# Side-chain swaps in an antibody Fv against a MoaD/ThiS family protein

A glycine with no residue after it is the signature of this target, a MoaD/ThiS family protein from Chloroflexota whose chain ends in a Gly-Gly tail.

Target sequence: MASGVAASGDEVCVMLVKVELLGDLGKSTEGGDKKVDIEVDEGITVGEVLERLGVTREQTWNAAMNGNLAYSTDIVTKDATLIVFPPIAGG

Starting Fv: VH: EVQLVQSGAEVKKPGESLNISCKASGYTFTDGWIAWVRQLPGKGLEWMGIIFPSDSDTRYSPSFQGQVTISADKSISTAYLQWRSLKASDSAVYYCARGIGFDDPEDLWGRGTLVTVSS VL: QSVLTQPPSVSGAPGQRVTISCAGSSSNPVSLNGVYWYQQLPGTAPKLLIYGNNKRASGVPDRFSGSKSGTSASLAITGLQAEDEADYYCQSFDFLPSFRIVFGTGTKVTVL

This is the structural model for those sequences.
Amino acid sequence: MASGVAASGDEVCVMLVKVELLGDLGKSTEGGDKKVDIEVDEGITVGEVLERLGVTREQTWNAAMNGNLAYSTDIVTKDATLIVFPPIAGG
Amino acid sequence: EVQLVQSGAEVKKPGESLNISCKASGYTFTDGWIAWVRQLPGKGLEWMGIIFPSDSDTRYSPSFQGQVTISADKSISTAYLQWRSLKASDSAVYYCARGIGFDDPEDLWGRGTLVTVSS
Amino acid sequence: QSVLTQPPSVSGAPGQRVTISCAGSSSNPVSLNGVYWYQQLPGTAPKLLIYGNNKRASGVPDRFSGSKSGTSASLAITGLQAEDEADYYCQSFDFLPSFRIVFGTGTKVTVL
């Protein structure tokens, strides 16, 4: 999908992040895919990855990175796996 | 009131099919997930799977993958648990529950459906 | 199968404190991503006591408390009362290799 060169490219360090979106969060991605591999620059946050995938700021979500709870501001680690799921909506 | 109402107890024979239901009322059915939980006689709680009714995204516990089918009908706010061919070992109480998020204090459980499979 | 291990039973006299542990096994470790505790009275559905490791659900007496330390979680019941006699289950989420809900094996609390 992405080229081997990041757009801002200072360090030319890209990493592959595996993302799984549960429920209708996957409707936000191009093609509606629930499992997406995305190339990103080092230093990107969880929230920024999700924005690139089309998950809007108006949506609420929870995430786990590498099996542990993660927040929007957490820095994505190399070769990370993200599982993203909607919160339980009350009434 | 907010509730999950499960279909009534079932007495079945091995090899028969079964579809039990879980009807939601008092909240927006598509705003969460529904989990199915088995409890064998005298045993603990076992997660079977979940469904997100908004788009029918369904995830199964590895122990139950291929053993049951979980589905939902949004038009009547109902989730289902289905067997094509029951076994005596399927005798249990089956609960539906609205899934709980990490910081959400609310839980909601059906009263359970007793399924008895005997020859 | 992923499972959270609990002692099969604990007992105490009225007014005593009992604790129930909850942890994954060494062969099947479970990350404790938010720990929930349920009380189940005979013939009834489970009822939420504790969510998010240590937060009490609405209407739950403060003699119930939850805690988590590393890979282990604990439910404490202080001032044990006869109505506390029930089965108790921990529950958490596991995300690797895929999303799972994991229940504990259950603990019967007996009031002597």

All structures and effects described here are model-based predictions, and none has been checked by experiment. Binder residues are marked heavy or light and numbered sequentially along each chain, not by an antibody scheme; unmarked residues belong to the target. Each variant is built on and compared with the template, the best design so far.

## 1. Heavy R59S and D104E

Swapping heavy R59S and heavy D104E lowers predicted affinity. The first removes a positive charge from CDR-H2, and the second lengthens an acid in CDR-H3. Neither the starting Fv nor this variant docks reliably, so contacts cannot explain the drop.

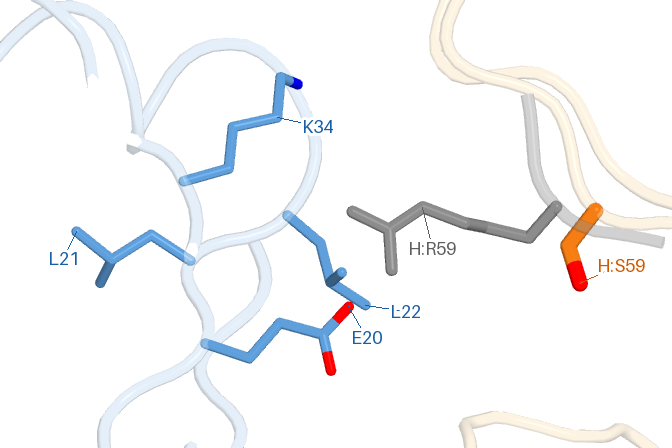
Heavy R59S is shown with the old side chain in gray, the new one in orange, and target E20, L21, L22 and K34 in blue. Throughout, dashed lines are the polar contacts of just the one model drawn; some don't hold up in repeat predictions, and the text doesn't count them.

## 2. Heavy D57F and G99W

With heavy D57F and heavy G99W, the modelled interaction gets weaker. Aromatic rings replace an acid and a flexible glycine, but the binding mode remains uncertain and gives no structural explanation.

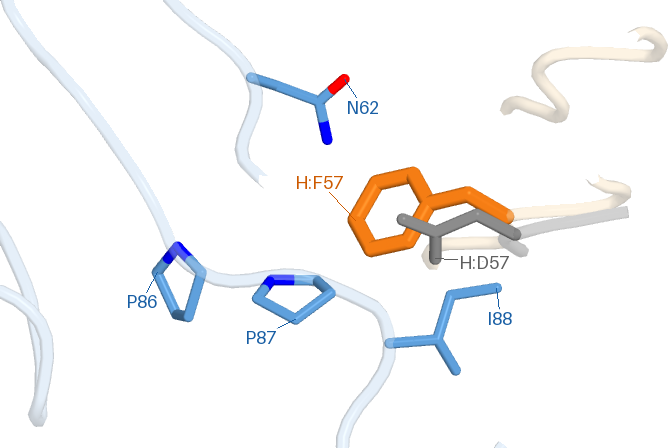
Heavy D57F appears with target N62, P86, P87 and I88, the old binder overlaid on the new pose.

## 3. Heavy A97R and light G34L

Heavy A97R with light G34L gives higher predicted affinity. The Fv now takes a defined position, with light L34 in CDR-L1 resting against L69, a natural pairing of two leucines. Heavy R97 makes no consistent target contact. The hydrophobic pairing may help anchor the complex, although the swaps are not tested separately. Both enter the template.

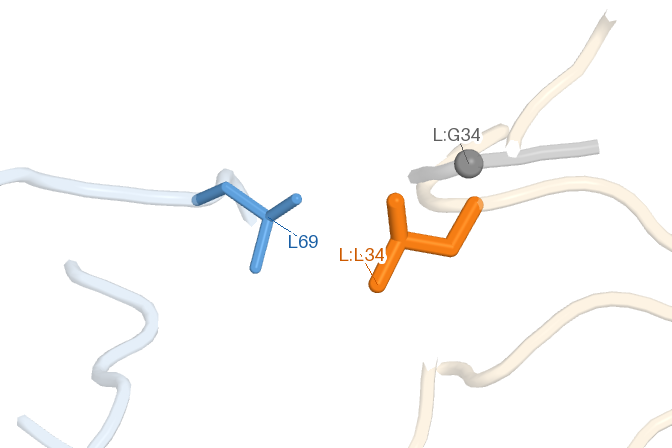
Light G34L is shown beside target L69.

## 4. Heavy G101D and light S31I, L34A and F99R

Predicted affinity is much lower after heavy G101D and light S31I, L34A and F99R. In the template, light S31 hydrogen-bonds to the G67 backbone, light L34 meets L69, light F99 lies against L22, and heavy G101 grazes P86, P87 and I88. The variant cannot be placed reliably. Plausible causes include the lost hydroxyl, the shortened leucine and two new charges beside nonpolar surface.

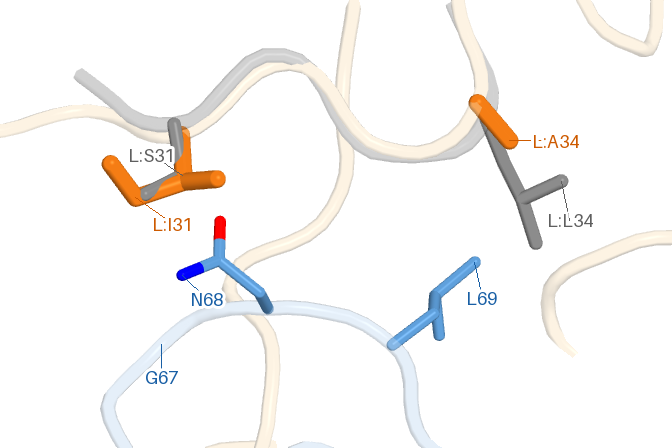
Light S31I and L34A appear with target G67, N68 and L69, the variant overlaid on the template's pose.

## 5. Light P97D and S98G

Light P97D and S98G strengthen the modelled interaction and are carried forward. Little changes locally: light position 97 still lacks a stable contact, and light position 98 still brushes I83. Elsewhere, heavy W33 gains packing on L22 and G23 and a hydrogen bond to the P86 backbone, while heavy F52, D57 and R59 each lose a contact. Removing a proline and adding a glycine may loosen CDR-L3 enough for the Fv to settle differently.

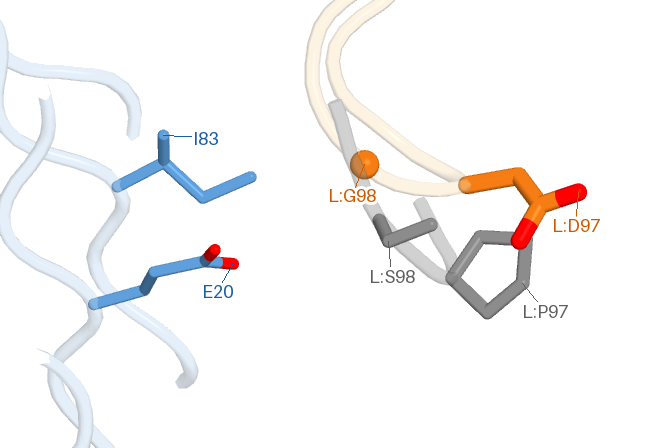
Light S98G and P97D are shown with target E20 and I83.

## 6. Heavy S54G and G101I

Heavy S54G plus heavy G101I leaves predicted affinity lower. Heavy S54 hydrogen-bonds to the helical residue D24, whereas glycine has no hydroxyl and only skims K27. Heavy I101 finds no lasting partner where glycine had grazed I88. Light N33 gains packing on N68, which apparently does not compensate.

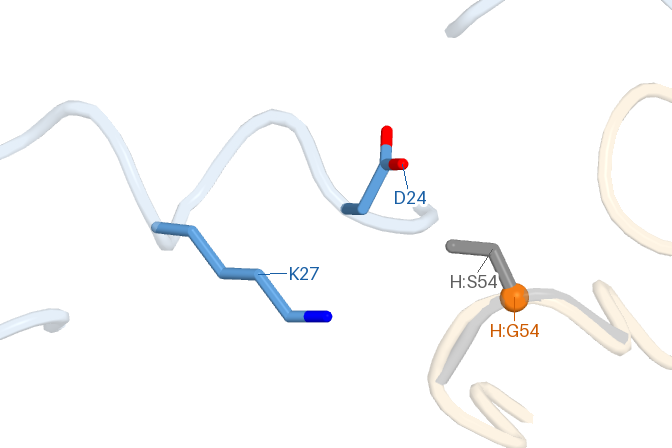
Heavy S54G is shown with target D24 and K27.

## 7. Heavy D57V, R98I and F102M and light G98Y

The modelled interaction becomes far weaker with heavy D57V, R98I and F102M and light G98Y. No dependable pose remains. In the template, heavy D57 forms a salt bridge with K34 and a hydrogen bond to the G23 backbone, neither of which a valine side chain can supply. Heavy F102 covers N62, L69 and F85, while the other two positions make only glancing contact. Loss of the acid or the ring could contribute.

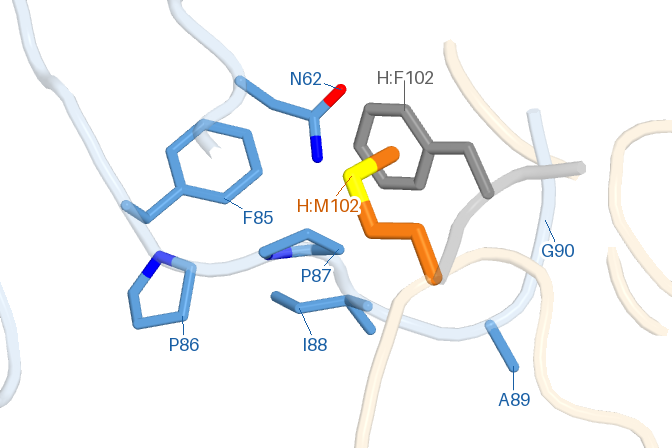
Heavy F102M is shown with target N62 and the stretch from F85 to G90.

## 8. Heavy G99R and light G98S

Combining heavy G99R with light G98S sharply lowers predicted affinity. Heavy position 99 trades a faint contact with A89 for one with I88, and light position 98 stays at the edge of I83. Heavy W33 loses its hold on L22, G23 and P86, while heavy F52 picks up L22. A bulky arginine may disturb the neighbouring loops, but its effect is not isolated.

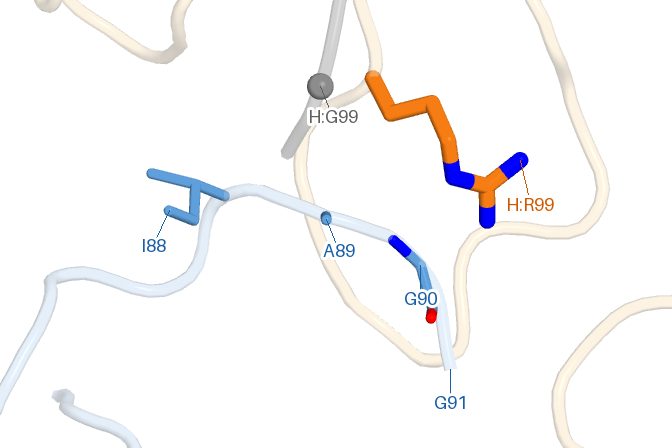
Heavy G99R is shown with target I88, A89, G90 and G91.

## 9. Heavy S54R and R98F and light Y36V and F99E

Heavy S54R and R98F, together with light Y36V and F99E, weaken the modelled interaction greatly. The Fv no longer docks convincingly. Light F99 had packed against L22 and F85, a nonpolar surface poorly suited to glutamate, and heavy S54 had bonded to D24. Heavy R98 and light Y36 had little or no target contact, though swapping them could alter loop shape.

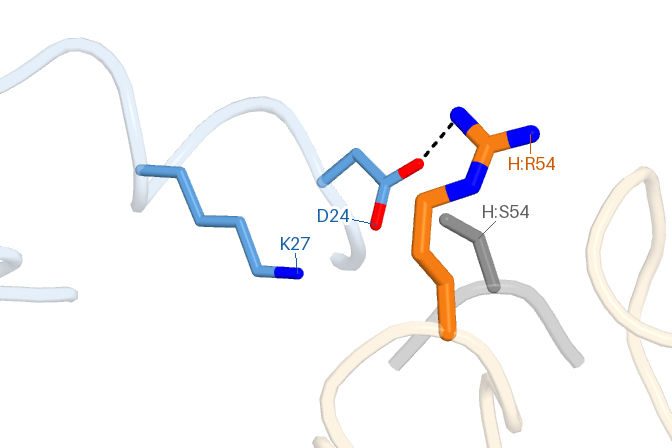
Heavy S54R is shown with target D24 and K27.

## 10. Light Q91W, F93Y, F95S and G98V

Four CDR-L3 swaps, light Q91W, F93Y, F95S and G98V, give much lower predicted affinity. The pose becomes uncertain. Light F95 had spanned A64, G67, L69 and F85, a largely hydrophobic patch that serine is probably too small and polar to cover. The other swaps add bulk at positions with little or no target contact and may crowd the loop.

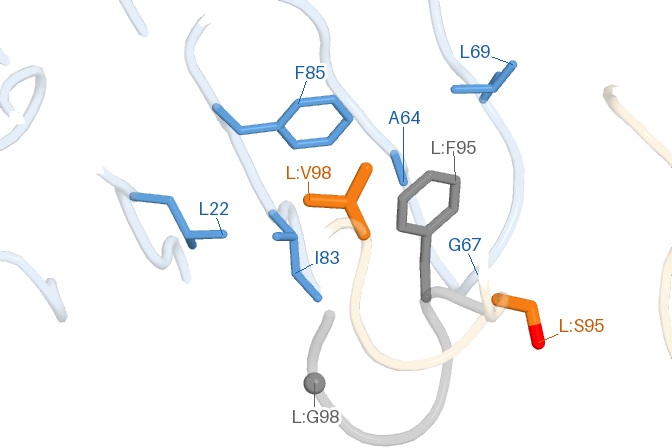
Light F95S and G98V appear with target A64, G67, L69, I83 and F85, the variant overlaid on the template's pose.

## 11. Heavy W33Y and F102D and light F95L and I101V

Predicted affinity rises with heavy W33Y and F102D and light F95L and I101V, and all four join the template. Heavy Y33 keeps I88, gives up L22, G23 and P86, and hydrogen-bonds to the A89 backbone. Light V101, heavy A35 and heavy W47 now pack around the terminal G91.

Light L95 retains A64 and F85, while heavy D102 leaves the phenylalanine's patch and merely brushes P87. Heavy F52 moves from D24 to L22, and heavy D55 loses packing on G23 and D24. Every new side chain is smaller, which suggests that together they make room for the tail between the two chains.

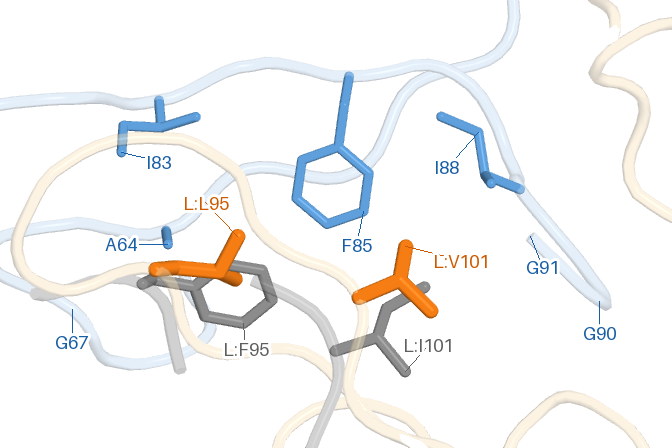
Light F95L and I101V are shown with target A64, F85, I88, G90 and G91.

## 12. Heavy I100A and E106D and light L32I and G98S

Heavy I100A and E106D with light L32I and G98S make the modelled interaction stronger and become part of the template. Only light position 98 reaches the target, grazing E20 and I83 both before and after, so direct contacts do not explain the gain. The effect may be indirect: light L34 gains F85, and light Q91 packs on A89 and bonds to the I88 backbone as light Y36 loses its bond there.

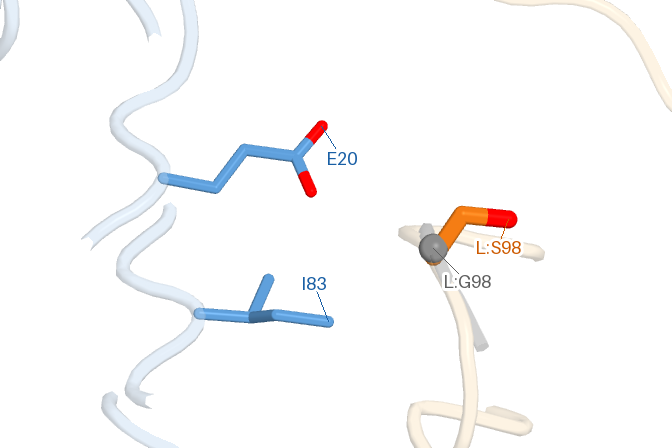
Light G98S is shown with target E20 and I83.

## 13. Light N28H, V30I, D97R and F99W

Light N28H, V30I, D97R and F99W reduce predicted affinity. Light W99 keeps L22, F85 and I88 and adds I83, and light L95 gains G67. However, light I30 loses N68, and light H28 and R97 have no stable partner. Heavy D55 also loses packing on K27, and heavy R59 its bond to the L21 backbone. The larger side chains may gain local contact at the expense of the overall fit.

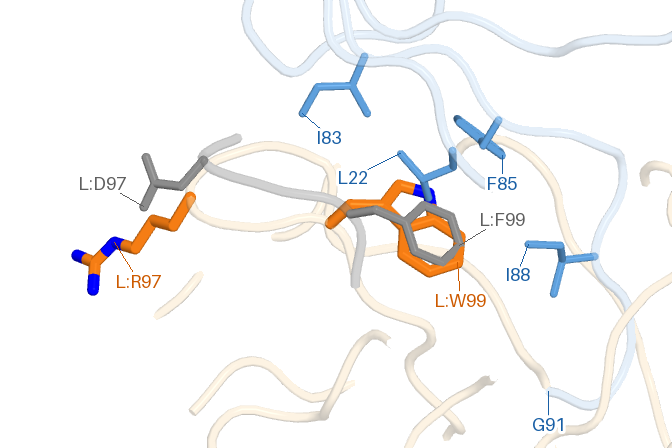
Light F99W and D97R are shown with target L22, I83, F85 and I88.

## 14. Heavy Y33D and light L95D

Two aspartate swaps, heavy Y33D and light L95D, make the modelled interaction much weaker. Heavy D33 bonds to the G90 backbone instead of A89 and no longer covers I88. Light D95 loses A64, I83 and F85. The pose shifts, bringing heavy D31 to D24 and K27 while heavy W47, I50 and F52 lose packing. The new polar contacts seem a poor substitute for buried hydrophobic surface.

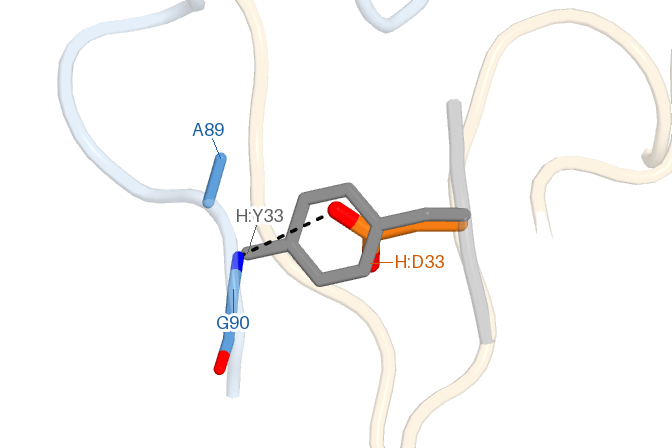
Heavy Y33D appears with target A89 and G90, the old binder overlaid on the new pose.

## 15. Heavy D102F and light L95F, D97P and V101I

Restoring four starting residues through heavy D102F and light L95F, D97P and V101I lowers predicted affinity steeply. Light F95 adds G67 and L69 to its contacts, but light I101 and heavy W47 lose packing on G91, and light Q91 loses its I88 bond. Heavy F102 and light P97 hold no steady contact. Heavy S54 loses its K27 bond, and heavy D55 sits near the like-charged D24. Wider coverage of the hydrophobic patch apparently cannot offset a poorer fit at the tail and helix.

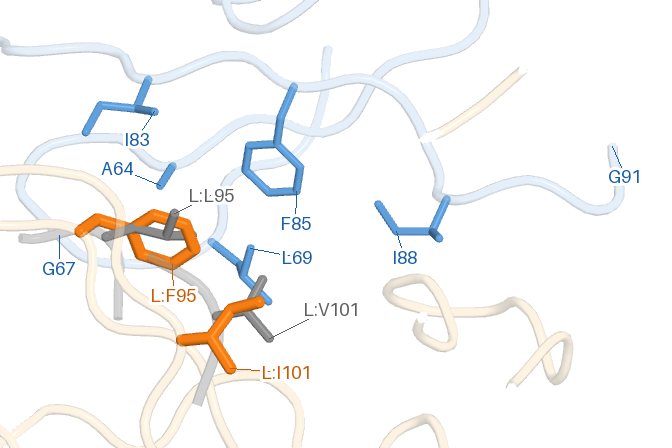
Light L95F and V101I are shown with target A64, G67, L69, I83, F85, I88 and G91.

## 16. Heavy S54R and light V30A, Y36Q and F93W

The modelled interaction weakens with heavy S54R and light V30A, Y36Q and F93W. Heavy R54 forms a salt bridge with D24, replacing serine's hydrogen bonds to both D24 and K27. Light A30 meets G67 instead of N68. Light Q36 trades I88 packing for an A89 backbone bond, and light W93 adds a bond to the G90 backbone. G91 moves from heavy A35 and W47 to heavy Y33 and I50, so the new bonds may come with a less favorable seat for the tail.

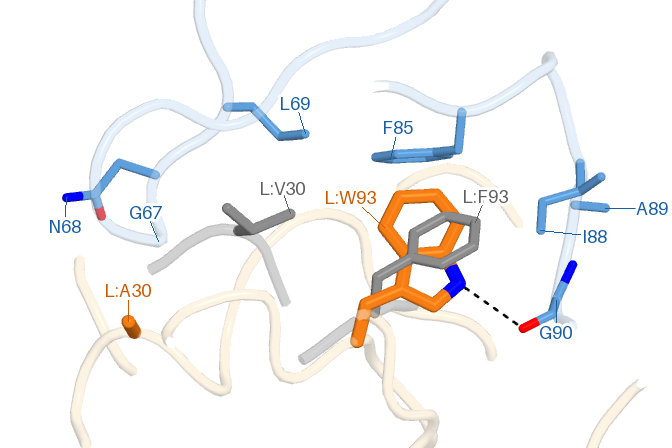
Light F93W and V30A are shown with target G67, N68, F85, I88 and G90.

## What the target wants from a binder

Variant 12 is the best design overall, with far higher predicted affinity than the start. It accumulates the swaps of variants 3, 5, 11 and 12, with light position 98 back at serine.

Final Fv: VH: EVQLVQSGAEVKKPGESLNISCKASGYTFTDGYIAWVRQLPGKGLEWMGIIFPSDSDTRYSPSFQGQVTISADKSISTAYLQWRSLKASDSAVYYCRRGAGDDDPDDLWGRGTLVTVSS VL: QSVLTQPPSVSGAPGQRVTISCAGSSSNPVSINLVYWYQQLPGTAPKLLIYGNNKRASGVPDRFSGSKSGTSASLAITGLQAEDEADYYCQSFDLLDSFRVVFGTGTKVTVL

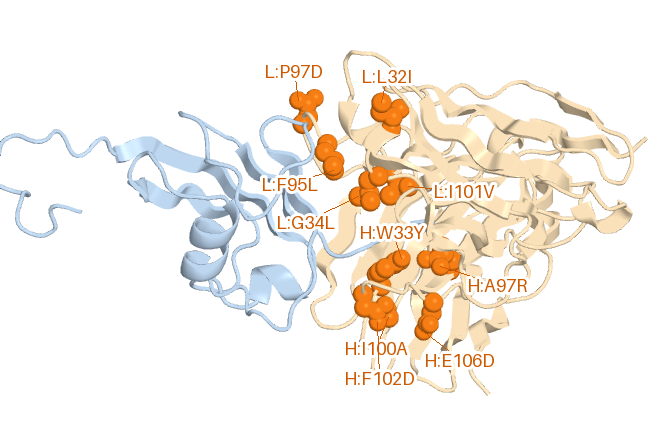
The final complex is shown with the target in pale blue, the binder in pale orange, and side chains that differ from the start as orange spheres.

The predictions favor a binder that encloses the tail, I88 to G91, between its chains. Because glycines offer only backbone, this calls for close packing and hydrogen bonds. Compact light V101 and heavy A35 flank G91 along with heavy W47, while heavy Y33, heavy R97, light Y38 and light Q91 bond to the tail's backbone.

On the hydrophobic surface of L22, A64, I83, F85 and I88, the predictions favor leucines at light 34 and 95 and phenylalanines at light 93, light 99 and heavy 52. The charged edge suits polar CDR-H2 residues: heavy S54 for D24 and K27, heavy D55 and D57 for K34, and heavy R59 for E20.

Since the swaps come in groups, single-position preferences remain inferences. The predictions disfavor charged or small polar residues at light 95 and 99, an acid at heavy 33, removal of the CDR-H2 polar contacts, and extra bulk around the tail, even when a larger side chain makes more contacts of its own.